User: The target is an archaeal HicA family toxin from a type II toxin-antitoxin system, possibly just one domain: MKLPQVSSHTLIKKFKRIGYQDAPFQGKGSHVALFKDADGTKLLVIIPKRDPIPIGTLMSIMKQARMERDEFYLFLTS

The starting binder is an antibody Fv: VH: QVQLVQSGAEVKKPGASVKVSCKAFGYLFGADYFHWVRQAPGQGLEWVGWIDFFKGETNYAQKFQGRVTMTRDTSISTAYMELSRLRSDDTAVYYCARAFGNLRILLIWGQGTMVTVSS VL: DIQMTQSPSSVSASVGDRVTIACRASESIERPLNWYQQRPGKAPQLLIYAASILRSGVPSRFSGSGSGTDFTLTINSLQPEDFATYYCQQGYDEPVTFGGGTKLEIK

How does it sit?

Expert: All structures and binding outcomes here are computed predictions, not measurements. H: and L: mark the antibody's heavy and light chains, each numbered sequentially; target residues have no prefix.

The Fv centres on one target helix. From CDR-H3, H:Phe100, H:Leu103 and H:Ile105 gather around Leu74, while H:Arg98 forms a salt bridge with Glu71. L:Tyr49, L:Arg55 and L:Ser56 engage Asp70. In CDR-H1, the backbone of H:Phe29 hydrogen-bonds to Lys36.

User: H:Leu28 has no stable contact, while H:Phe100 rests against Leu74 and Phe75. Could H:L28S + H:F100M boost binding?

Expert: No, predicted binding falls, and the complex cannot be placed reliably. Losing an aromatic ring on that hydrophobic patch may matter, but neither replacement is isolated.

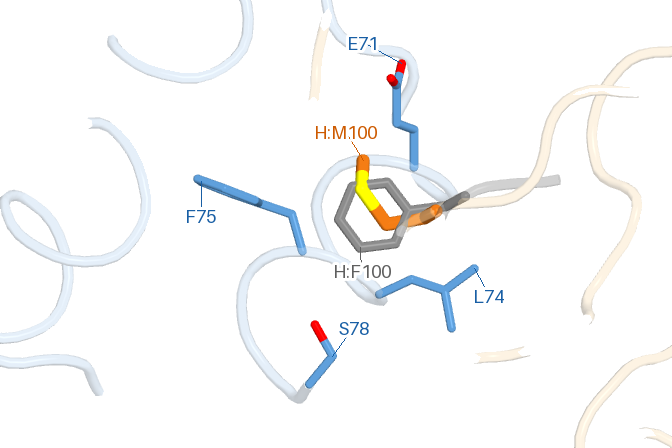
H:F100M near Glu71, Leu74, Phe75 and Ser78, with the old side chain gray, the new orange and target residues blue. These views use one predicted model apiece and draw its polar contacts as dashes; the text follows the consensus of the predictions, so the two can differ.

User: H:Leu103 touches Leu74 and Ser78, and the L:Ser56 backbone hydrogen-bonds to Asp70. Does H:L103W + L:S56E compromise binding relative to the start?

Expert: No, it is predicted to roughly match the start, which stays. H:Trp103 retains only Leu74. L:Glu56 keeps the backbone bond and reaches Arg69, but brings negative charge near Asp70, so gains and losses may cancel.

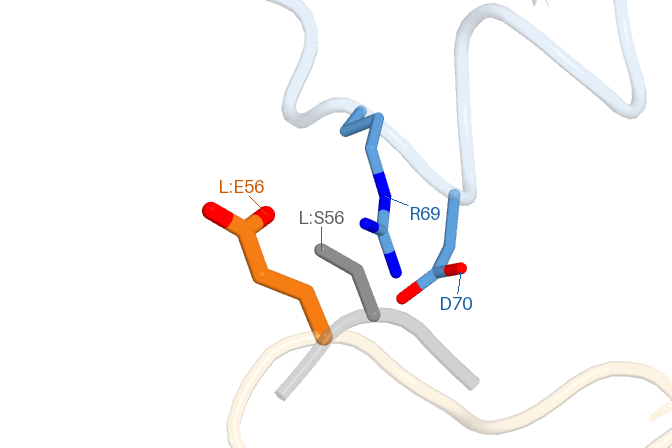
L:S56E beside Arg69 and Asp70.

User: H:Phe100 covers Leu74 and Phe75, and L:Arg55 in CDR-L2 salt-bridges Asp70. Is binding impaired by H:F100T + L:R55N?

Expert: Yes, modelled binding is impaired, with no dependable arrangement. Threonine offers less hydrophobic surface and asparagine lacks the charge; either could be responsible.

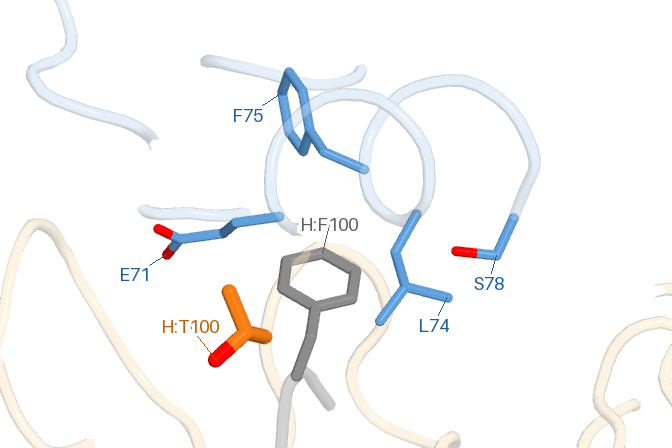
H:F100T with Glu71, Leu74, Phe75 and Ser78.

User: H:Tyr27 in CDR-H1 grazes Arg66. State whether H:Y27R is favourable or unfavourable for binding.

Expert: Unfavourable, by prediction. The new contacts are uncertain, but arginine might be repelled by Arg66, or the loop may need the aromatic ring.

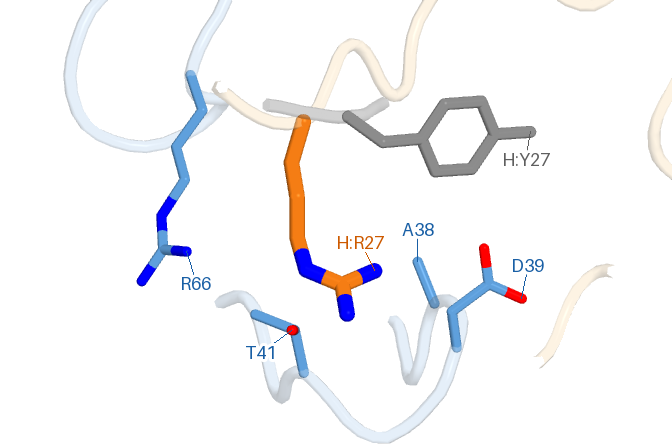
H:Y27R with Ala38, Asp39, Thr41 and Arg66.

User: H:Gly30 brushes Lys36, and L:Ser56 has its backbone bond to Asp70. Tell me whether H:G30D + L:S56Y affects binding.

Expert: It seems to: predicted binding weakens, and the placement becomes unclear. Glycine may permit a loop shape that aspartate resists, or tyrosine may crowd Asp70.

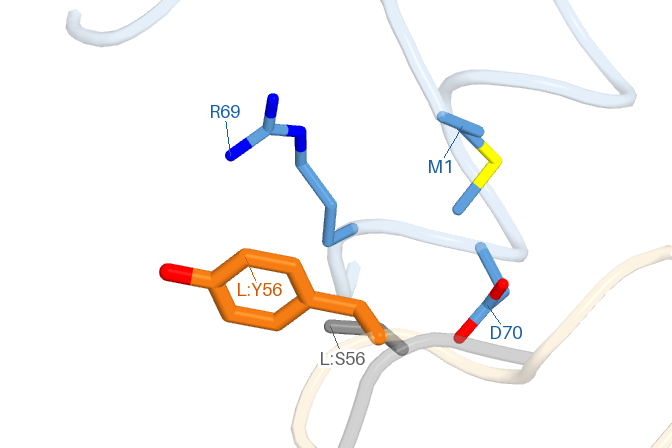
L:S56Y with Met1, Arg69 and Asp70.

User: Take the non-contacting H:Leu28 again, with L:Ser56 beside Asp70. If we swap in H:L28R + L:S56D, does the binder hold on any differently?

Expert: Yes, it is expected to lose hold, so the start remains the best design so far. No trustworthy geometry emerges, though both replacements could bring like charges together, at Arg66 and Asp70 respectively.

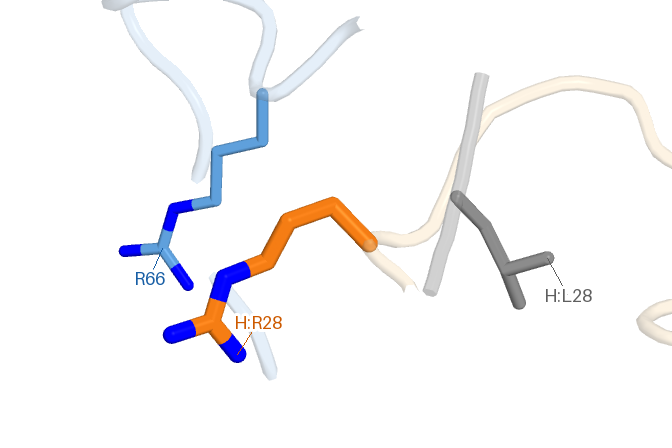
H:L28R near Arg66.

User: Could L:R55K, at the salt bridge to Asp70, boost binding?

Expert: Yes, it boosts predicted binding and is carried forward. L:Lys55 keeps the positive charge yet only skims Asp70, without the salt bridge, so the contacts don't explain the gain.

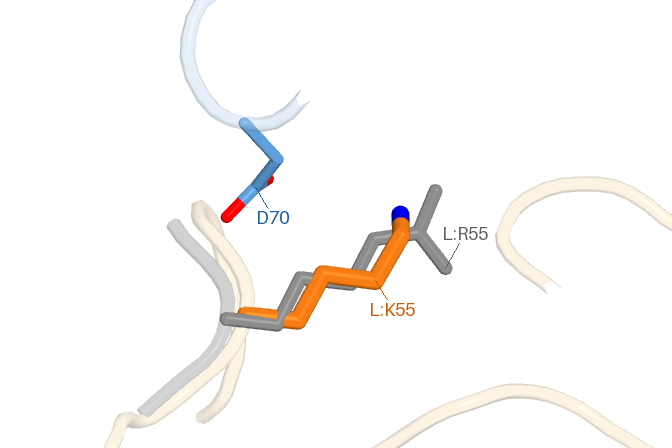
L:R55K beside Asp70.

User: H:Arg98 pairs with Glu71. Does H:R98H compromise binding relative to the best design so far?

Expert: Yes, predicted binding suffers severely, and no reliable complex forms in the model. Histidine is shorter and mostly uncharged, so it probably cannot sustain the salt bridge.

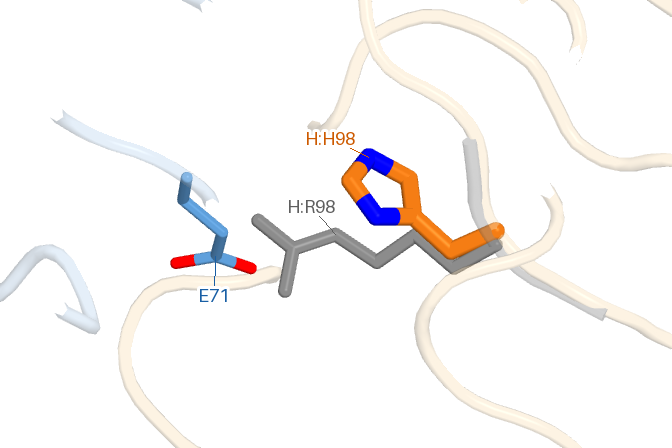
H:R98H near Glu71, laid onto the earlier design's pose.

User: H:Ala31 in CDR-H1 just reaches Ile18, while L:Asp93 in CDR-L3 has no lasting contact. Is binding impaired by H:A31L + L:D93S?

Expert: Not at all; computed binding is enhanced, and both replacements are kept. H:Leu31 settles against Ile18, while L:Ser93 still has no partner. Better hydrophobic contact is a plausible reason, though the two effects aren't separated.

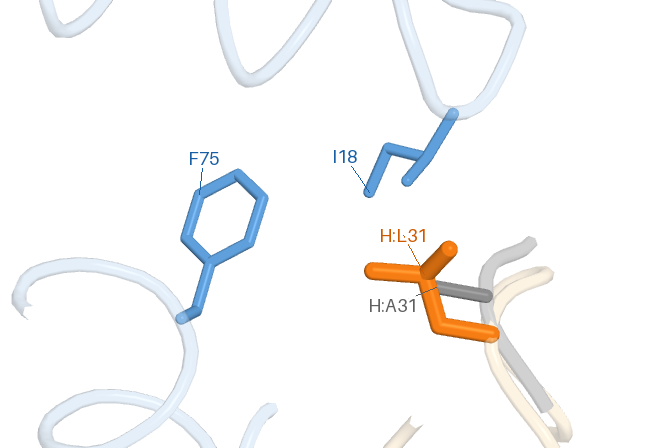
H:A31L with Ile18 and Phe75.

User: Neighbouring L:Glu94 also lacks a consistent contact. State whether L:E94D is favourable or unfavourable.

Expert: Neither; it looks neutral in the prediction and isn't adopted. The shorter acid keeps the charge and likewise doesn't engage the target.

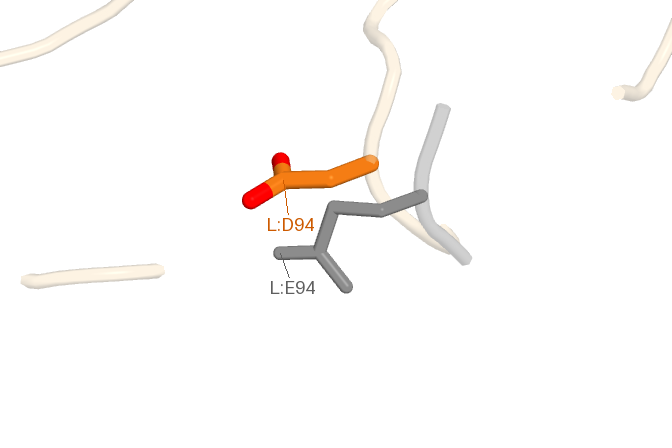
L:E94D, with no target residue close enough to draw.

User: H:Leu31 lies against Ile18, and L:Lys55 skims Asp70. Tell me whether H:L31D + L:K55Y affects binding.

Expert: It seems to: modelled binding weakens. H:Asp31 hardly meets Ile18, and L:Tyr55 leans on Asp70 without a complementary charge. Lost hydrophobic contact, lost attraction or both could account for it.

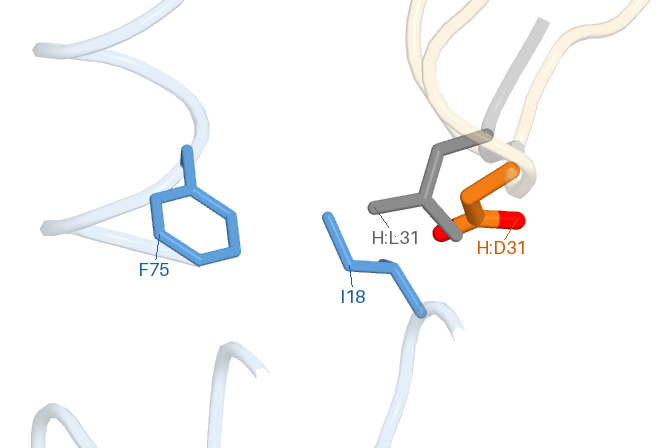
H:L31D with Ile18 and Phe75.

User: L:Ile53 in CDR-L2 nestles against Met1 and Tyr73. If we swap in L:I53W, does the binder hold on any differently?

Expert: Yes, its predicted hold is far weaker. The binding position becomes uncertain, perhaps because tryptophan is too bulky for that space.

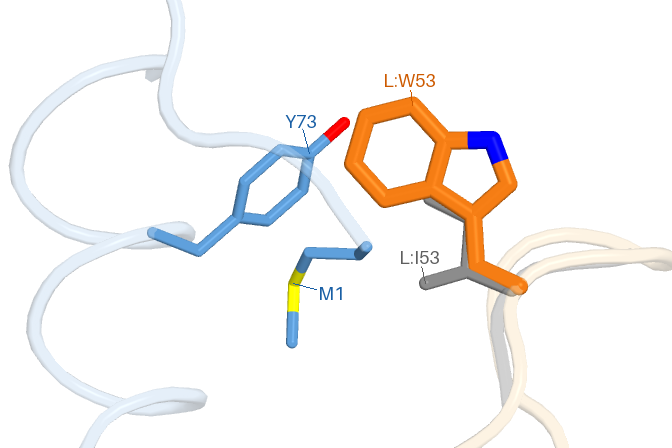
L:I53W near Met1 and Tyr73, laid onto the earlier design's pose.

User: H:Tyr33 in CDR-H1 has no regular partner, while L:Ile53 meets Met1 and Tyr73. Could H:Y33N + L:I53V boost binding?

Expert: No, predicted binding stays level, and neither is kept. H:Asn33 also lacks a partner, and L:Val53 only brushes Tyr73. New contacts may compensate: the H:Gln1 backbone hydrogen-bonds to Glu68, and H:Phe100 reaches Glu71.

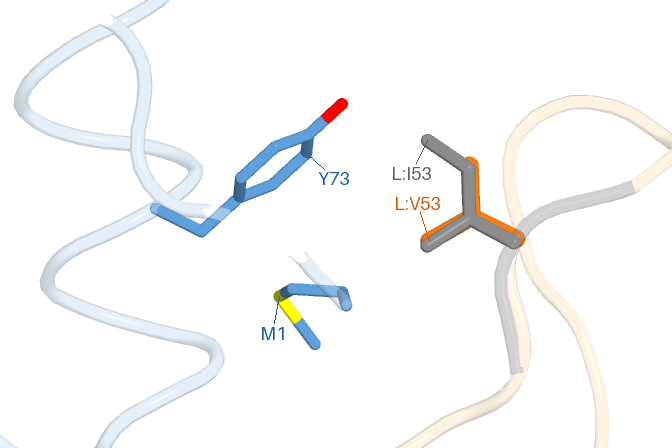
L:I53V, from the design with H:Y33N, beside Met1 and Tyr73.

User: Does L:I53V alone, at that same Met1 and Tyr73 contact, compromise binding?

Expert: No, it is computed to about match the best design so far, which stands. Valine keeps Met1, the H:Gln1 bond to Glu68 appears again, and H:Tyr27 rests on Arg66. A slightly smaller branched side chain seems tolerated.

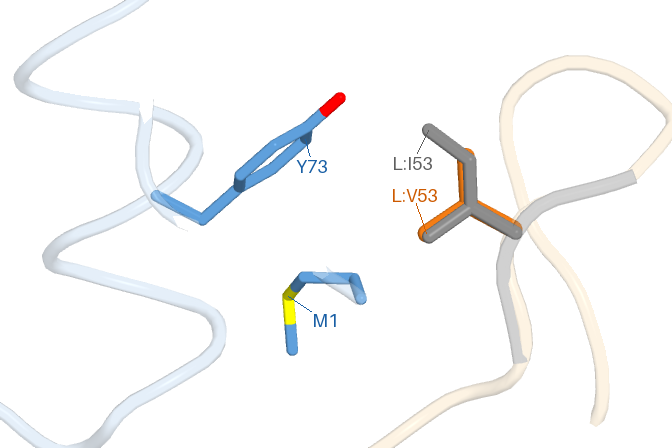
L:I53V alone, beside Met1 and Tyr73.

User: H:Ile105 touches Leu74, and L:Ile53 still meets Met1 and Tyr73. Is binding impaired by H:I105V + L:I53V?

Expert: Not at all; predicted binding is enhanced, and both are carried forward. The valines retain those partners, while H:Leu31 gains Phe75, H:Phe100 gains Glu71 and H:Gln1 bonds to Glu68. Since L:I53V alone looks neutral, H:I105V probably drives the gain, at least in this pairing, perhaps by letting the heavy chain sit closer.

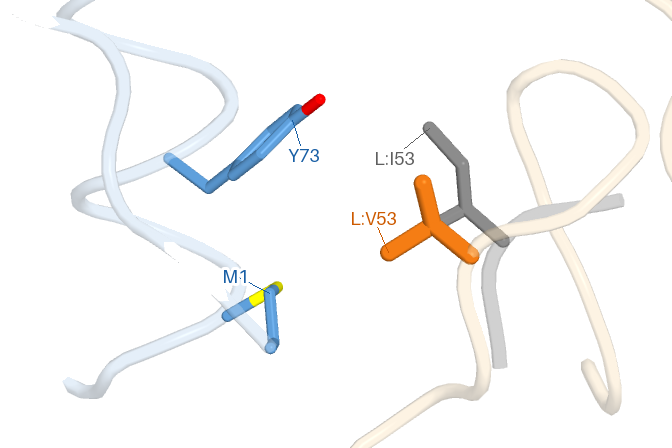
L:I53V, from the design with H:I105V, beside Met1 and Tyr73.

User: H:Leu103 now only grazes Leu74 and Thr77, and L:Val53 contacts Met1 and Tyr73. State whether H:L103V + L:V53I is favourable or unfavourable.

Expert: Favourable, by prediction, and both are kept. H:Val103 has no persistent contact, the restored L:Ile53 keeps both partners, and H:Leu31 adds Arg17. Trimming CDR-H3 may ease the fit, but the replacements aren't tested separately.

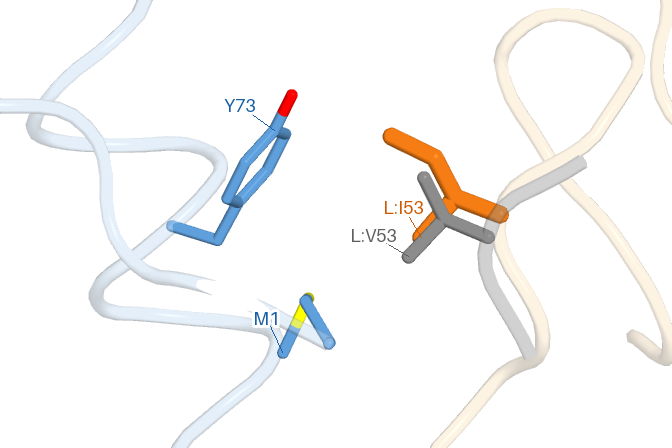
L:V53I beside Met1 and Tyr73.

User: Which design is best overall?

Expert: That last one: VH: QVQLVQSGAEVKKPGASVKVSCKAFGYLFGLDYFHWVRQAPGQGLEWVGWIDFFKGETNYAQKFQGRVTMTRDTSISTAYMELSRLRSDDTAVYYCARAFGNVRVLLIWGQGTMVTVSS VL: DIQMTQSPSSVSASVGDRVTIACRASESIERPLNWYQQRPGKAPQLLIYAASILKSGVPSRFSGSGSGTDFTLTINSLQPEDFATYYCQQGYSEPVTFGGGTKLEIK

It carries H:A31L + H:L103V + H:I105V + L:R55K + L:D93S. It is predicted to bind far better than the start, with a confidently modelled interface.

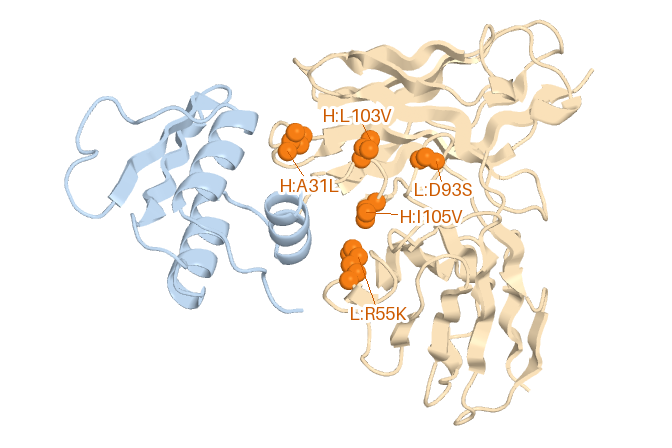
The final complex, with the target pale blue, the binder pale orange and side chains that differ from the start as orange spheres.

User: What does this target want from a binder?

Expert: The predictions favour polar partners for the helix's acids and well-sized hydrophobic groups around them. Glu71 pairs with the long, positive H:Arg98. Asp70 takes hydrogen bonds from L:Tyr49 and the small L:Ser56, with lysine preferred to arginine at L:55.

Aromatic H:Phe100 covers Met67, Glu71 and Phe75, while H:Val105, H:Leu107 and L:Tyr49 surround Leu74. Met1 and Tyr73 suit isoleucine or valine at L:53. In CDR-H1, hydrophobic H:Leu31 spans Arg17, Ile18 and Phe75, and both H:Tyr27 and the H:Phe29 backbone hydrogen-bond to Lys36.

The predictions argue most strongly against histidine at H:98 and tryptophan at L:53, and also against arginine at H:27. Replacing H:Phe100 or putting an acid at H:31 looks risky too, though that evidence comes only from paired replacements.